# Tuning a minibinder against a putative MobA-like protein

The starting design is a 78-residue helical minibinder that rests its third and fourth helices against a putative MobA-like protein from Spongiibacter. All structures and outcomes here are computed, with no experiment to confirm them.

Target sequence: MKVLALLLAAGQSRRFGEQDKRSVRMPDGGLLVNAMLRRLKKAGVEARVGIRRHDNIAPLLVGETIVCPRGQEGMGGTIADMLNDVMTDSALDAVMLMPADLPLIRVSTLAALAASASPERIVLPQCDGRQGHPVVFGRRFFPALSQLCGDRGGKAIITDHPECCDVIVVSDPGIYLDGDTPAAMAALLVQLSPKNR

Starting binder: SERERIREALLRPNDPSAAREKVRLLREVERQGRPLIELYRRLFEVAKELAAAQGRPLRQVLSEFFSGIGKFDPEAEQ

Here is the predicted structure of the unmutated complex.
Amino acid sequence: MKVLALLLAAGQSRRFGEQDKRSVRMPDGGLLVNAMLRRLKKAGVEARVGIRRHDNIAPLLVGETIVCPRGQEGMGGTIADMLNDVMTDSALDAVMLMPADLPLIRVSTLAALAASASPERIVLPQCDGRQGHPVVFGRRFFPALSQLCGDRGGKAIITDHPECCDVIVVSDPGIYLDGDTPAAMAALLVQLSPKNR
Amino acid sequence: SERERIREALLRPNDPSAAREKVRLLREVERQGRPLIELYRRLFEVAKELAAAQGRPLRQVLSEFFSGIGKFDPEAEQ
């Protein structure tokens, strides 16, 4: 079973104001995007990072990148560009769609979702009755993912195939606690102290 | 064996000693430098056997194991 995480970092968040969300620093001073890549590596999940053309963040990233020209369309454009790059690998069984703004996501959650993957199914995490990210899509869904456009993510594919969806309950609210504003992100980053967890 | 420890933890999902064993398994994988996905793939094989033997959905067996695991995640604390 070969699973590849796709870290969706080519878009821009207008609700984050003038700041680039991808330049957010963890309490240890490292980039949030790189911390998420390190968690994927610790979980044993290979990853690719979607970036823009001529992206000034690219030299700072510690992972392999895919240029996503349609990333400015929104999430759907980023996903489609990344899928068209990686779906040529016939050994690839599933992709894990990973938003770039989950500062609290745990290594154990990433490993559990990836270990549940299959070519025919969709895997979602749930915590406290709330579903979240990342979402794992089996290769059956690669054609649909490669045709996404605009600001639409994989939600329609999930909604259209409820019989293919597997929900894994985890004790990790990091699956839905995103930092979509600087204030929200700062509040989440405070929670990374060992004394508070 | 690691397989038997996984089976023990899956058999008693509400037992506090099972919760401690889940954490010990995770810490041992970390100490050994092994990718965590390898432990979880073995867990899934054992969980399939137990789900079939108990006549229970595999998803329920897995979800009972993973509830509480999120408290131990060394990367999330660093």

On the binder's helix 3, L36, I37, Y40, R41 and F44 line an alanine-rich target helix along V107 to S116. On helix 4, R59, S63 and F66 follow the target strand from D166 to V169. Each step mutates the best design so far.

## Step 1: F44G

Is F44G predicted to improve on the starting design? No, it is a setback. The binder's F44 covers target A115 and S116, and with glycine there the complex cannot be modelled with confidence. Glycine offers no side chain and tends to loosen helices, either of which could be responsible.

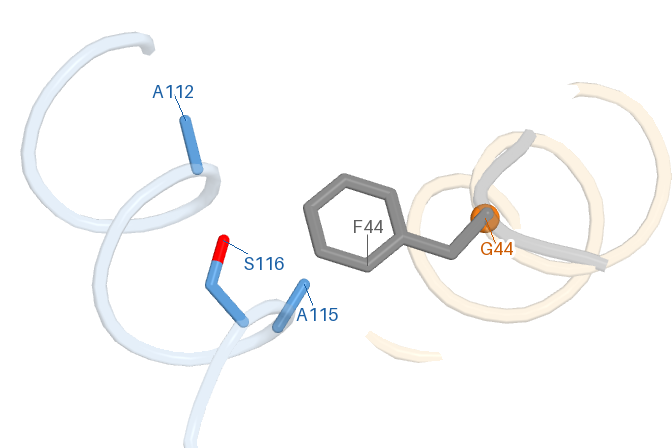
F44G laid onto the earlier pose near target A112, A115 and S116, with the old side chain gray, the new one orange and target residues blue. Each close-up shows one of several predicted models, with close polar atoms joined by dashes; the text counts only contacts that most of the models share.

## Step 2: G70V

How does G70V rate for predicted binding? Harmful, most likely. The backbone of binder G70 hydrogen-bonds to target R106, whereas the valine variant has no reliable placement. A branched side chain may crowd this close approach.

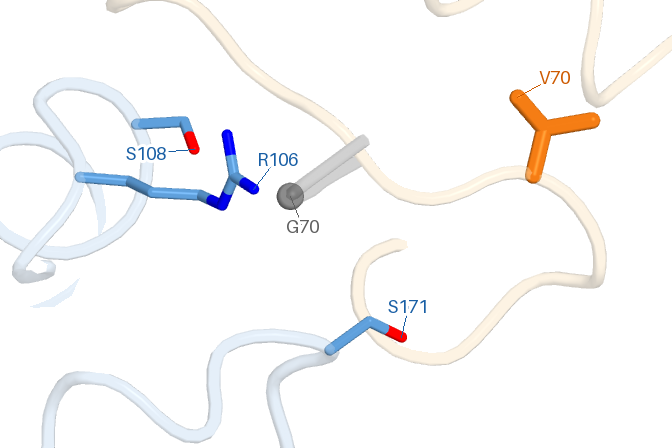
G70V laid onto the earlier pose near target R106, S108 and S171.

## Step 3: L62M

Is binding predicted to be tighter or looser after L62M? Looser. The pose becomes uncertain, although binder L62 has no lasting contact with the target to lose. The contacts do not explain this result.

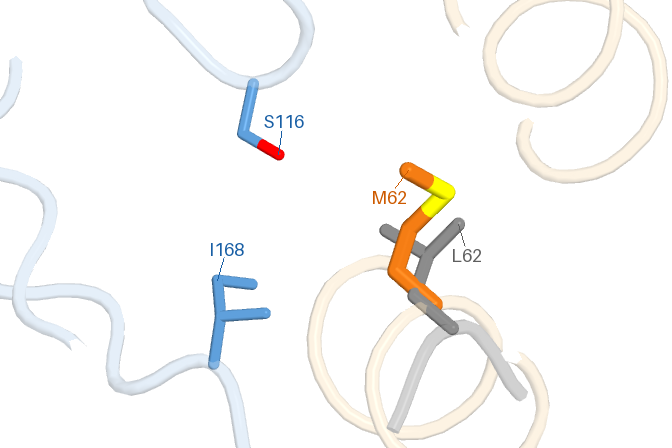
L62M beside target S116 and I168.

## Step 4: L36F, F44K, L62I

What impact do L36F, F44K and L62I have on modelled binding? Negative, most likely. No dependable pose emerges. Binder L36 lies against target V107, S108 and A111, where a ring may be too bulky, but the other two mutations could equally be responsible.

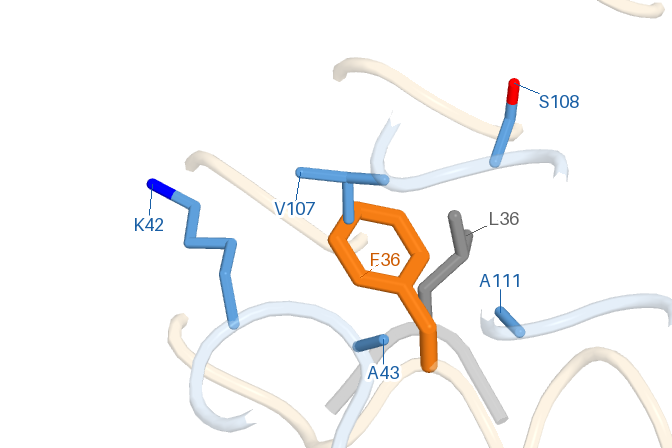
L36F laid onto the earlier pose near target V107, S108 and A111.

## Step 5: Y40K, R41E, S63N, D73E

How does predicted binding shift with Y40K, R41E, S63N and D73E? It shifts downward, and the docking becomes unclear. Binder Y40 covers target S108, A111 and A112, while R41 and S63 hydrogen-bond to the backbones of target M1 and V169, respectively. Binder D73 only grazes the target. Lysine cannot supply tyrosine's flat face, and glutamate cannot donate arginine's hydrogen bond, so several losses may add up.

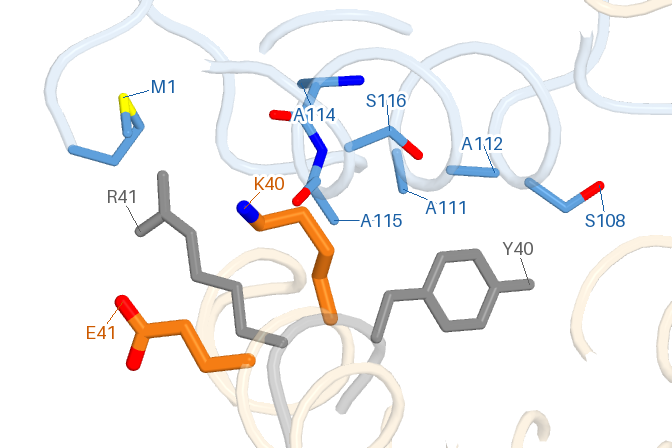
Y40K and R41E laid onto the earlier pose near target M1, S108, A111, A112 and A115.

## Step 6: R42A, F44K, F66Q, P74E

Suppose R42A, F44K, F66Q and P74E are introduced: what happens to binding? It is predicted to improve greatly, and all four are carried forward. Binder Q66 keeps the contact with target A112 and trades I168 for V170. Binder K44 merely brushes target A115 to A117, and L36 gains a backbone hydrogen bond with target K42. Binder positions 42 and 74 stay clear of the target. No single mutation can take the credit, but lysine at 44 is evidently acceptable in this company.

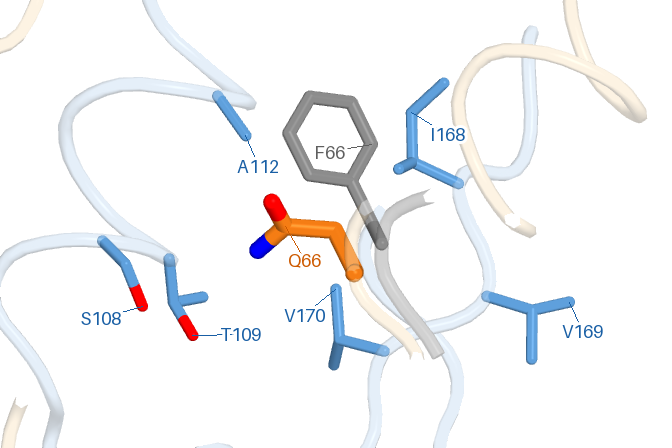
F66Q near target A112, I168 and V170.

## Step 7: L36V, I37A, R56D, Q66Y

Are L36V, I37A, R56D and Q66Y predicted to beat the best design so far? No, they fall far behind, with no trustworthy pose. Binder L36 and I37 provide hydrophobic cover, I37 reaching target A43, G44, A114 and A115, and shrinking both plausibly leaves gaps. Tyrosine may also fit poorly by target A112, while binder R56 has no regular contact to lose.

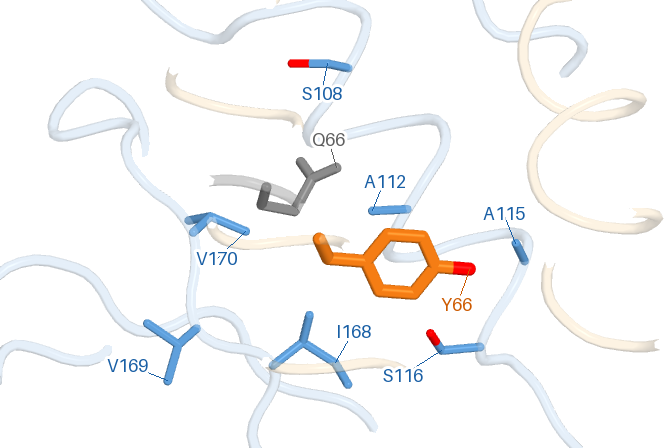
Q66Y near target A112, I168 and V170.

## Step 8: V23A, Q66F, S67A

How do V23A, Q66F and S67A rate for predicted binding? Very harmful, most likely. The binder no longer settles convincingly on the target. Its Q66 touches target A112 and V170, its S67 skims target S171, and its V23 is off the interface. Losing the serine hydroxyl or some of the binder's internal packing could matter, but the three effects cannot be separated.

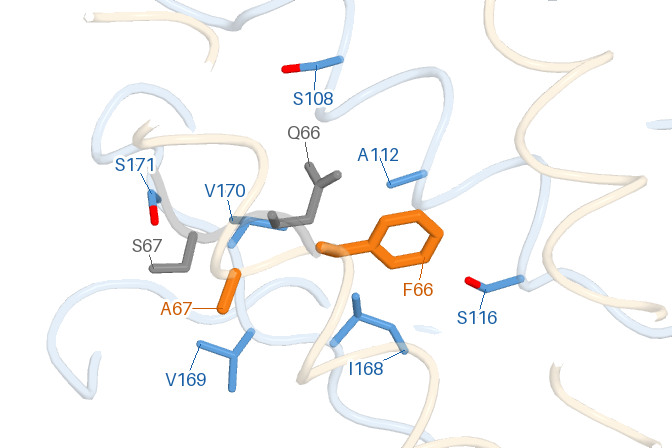
Q66F and S67A near target A112, I168, V170 and S171.

## Step 9: N14D, R59S, Q66F

Is modelled binding tighter or looser after N14D, R59S and Q66F? Much tighter, so all three are kept. The restored binder F66 meets target A112 and I168, a nonpolar patch suited to a ring, so phenylalanine alone is unlikely to explain step 8. Binder S59 still touches target D166, and D14 makes no lasting contact.

Elsewhere, binder K44 gains a hydrogen bond to the backbone of target A117, and E74 forms a salt bridge with target R106. Binder L36 gives up target K42 and V107. The gain belongs to the three mutations as a group.

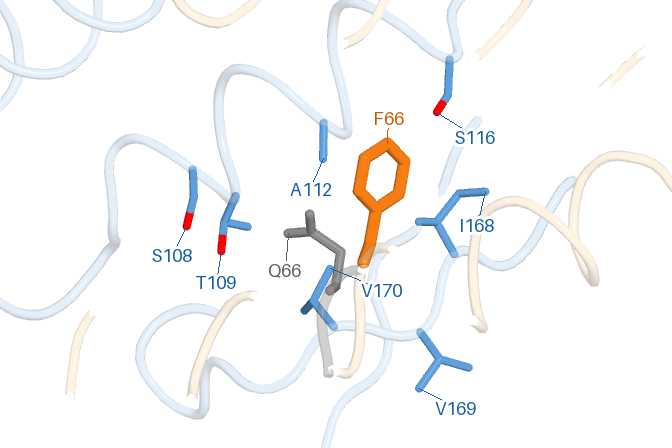
Q66F near target A112, I168 and V170.

## Step 10: A76Y

What impact does A76Y have on predicted binding? Negligible, most likely, and it is not kept. The tyrosine reaches from the binder's tail to target K42 and V107, which alanine does not, but binder L36 loses target A111. The two changes may cancel.

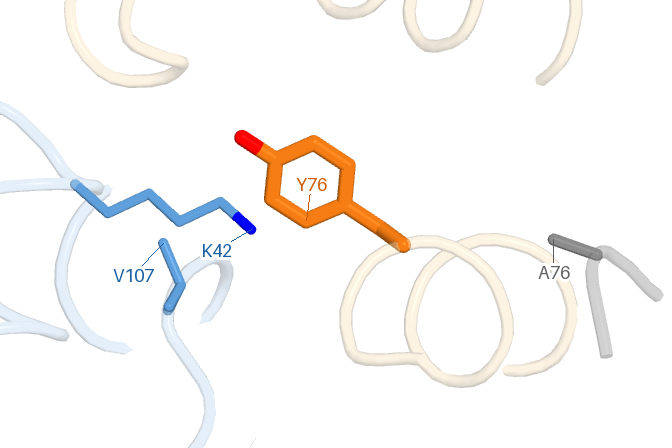
A76Y near target K42 and V107, with the old binder laid onto the new pose.

## Step 11: L26A

How does computed binding shift with L26A? It hardly moves, and leucine stays. Neither residue at this helix 2 position engages the target. A hydrogen bond from binder D73 to target S108 disappears at little apparent cost.

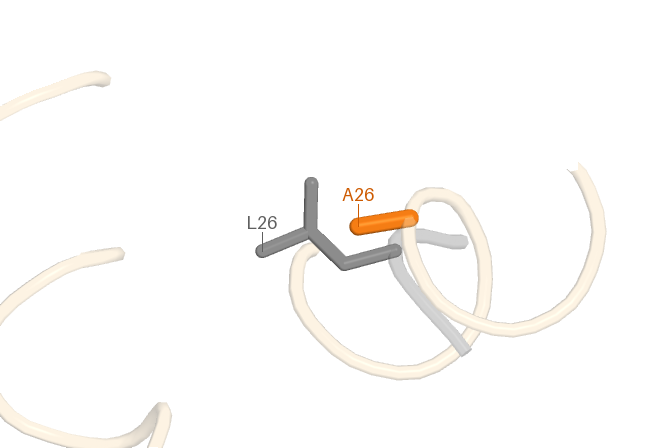
L26A, with no target residue close enough to be drawn.

## Step 12: K22M

Suppose K22M is introduced: what happens to binding? It is predicted to improve, and the mutation is carried forward. Neither lysine nor methionine at this helix 2 position holds a contact with the target, so the interface offers no explanation. An effect on the binder's own fold is one possibility.

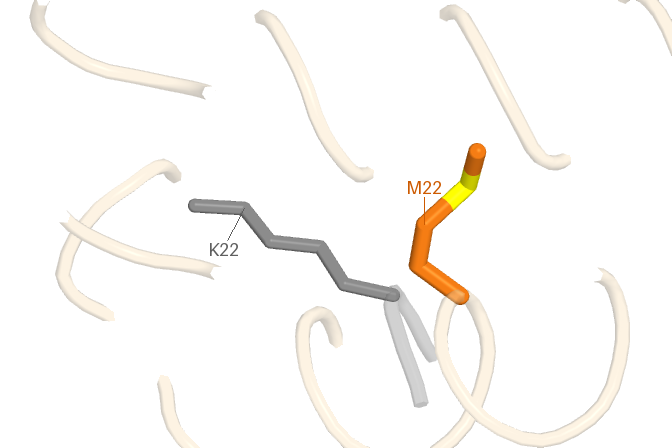
K22M, with no target residue close enough to be drawn.

## Step 13: I37N, L62A, Q78Y

Are I37N, L62A and Q78Y predicted to improve on the best design so far? No, they do far worse, and the binding mode is unresolved. Asparagine puts a polar group where binder I37 meets the target's alanines, and alanine shortens binder L62, which now touches target I168. Both are plausible causes, while binder Q78 has no firm contact to give up.

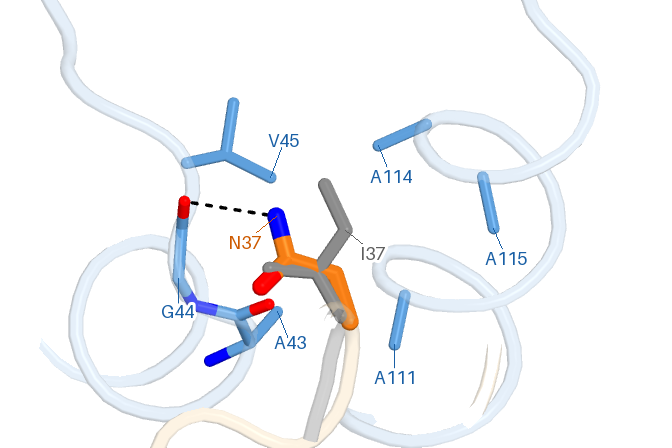
I37N near target A43, G44, A114 and A115.

## Step 14: D14N, L62I, G68A, E74W

How do D14N, L62I, G68A and E74W rate for predicted binding? Very harmful, most likely, although the binder stays docked. Binder W74 leans on target S108 in place of glutamate's salt bridge with target R106, and binder S67 loses its packing against target V169. Binder I62 still reaches target I168, and binder positions 14 and 68 remain out of contact.

Binder D73 takes over the salt bridge, and Y40 and E75 gain hydrogen bonds to target S108. New contacts therefore need not mean a better design, and these do not reveal which mutation does the damage.

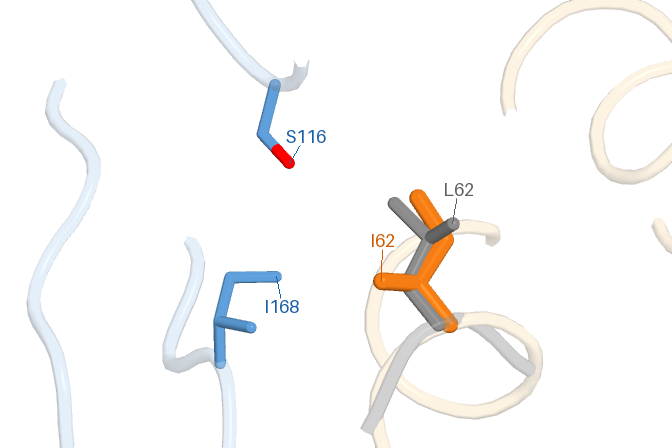
L62I beside target S116 and I168.

## Step 15: Q78Y

Is predicted binding tighter or looser after Q78Y alone? Tighter, and it is kept. Where glutamine has no stable contact, the binder's terminal tyrosine nestles among target L104, R106, L192 and N196 and hydrogen-bonds to R106. Binder A76 also engages target R106, and E77 forms a salt bridge with target K42. A ring with a polar tip suits this mixed surface and seems to anchor the tail. The loss in step 13 thus probably comes from I37N, L62A or both.

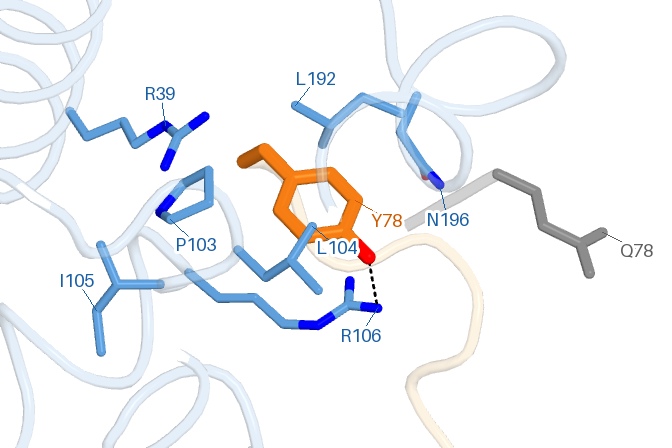
Q78Y near target L104, R106, L192 and N196, with the old binder laid onto the new pose.

## What this target wants

The best design overall carries N14D, K22M, R42A, F44K, R59S, P74E and Q78Y. It has a confidently modelled interface and is predicted to bind far better than the start.

Final binder: SERERIREALLRPDDPSAAREMVRLLREVERQGRPLIELYRALKEVAKELAAAQGRPLSQVLSEFFSGIGKFDEEAEY

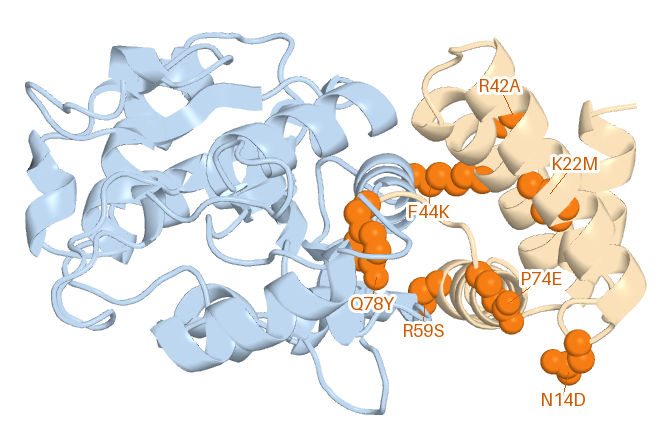
The final complex, with the target pale blue, the binder pale orange and side chains that differ from the start as orange spheres.

Along the target's alanine-rich helix, the predictions favor nonpolar cover from binder L36, I37 and Y40, flanked by R41 and K44, whose long side chains donate hydrogen bonds to the target backbone. Along the target strand, they favor hydrophobic L62 and F66 against I168, with small serines at binder positions 59, 63 and 67. In the tail, they favor an acidic E77 facing target K42 and an aromatic Y78 by target R106. Off the interface, they prefer methionine to lysine at binder position 22.

The predictions disfavor glycine at binder position 44, valine at 70 and methionine at 62, each tested alone. Shrinking L36, I37 or L62, or putting more polar side chains at 37 and 40, also looks unwise, though that evidence comes only from combined mutations.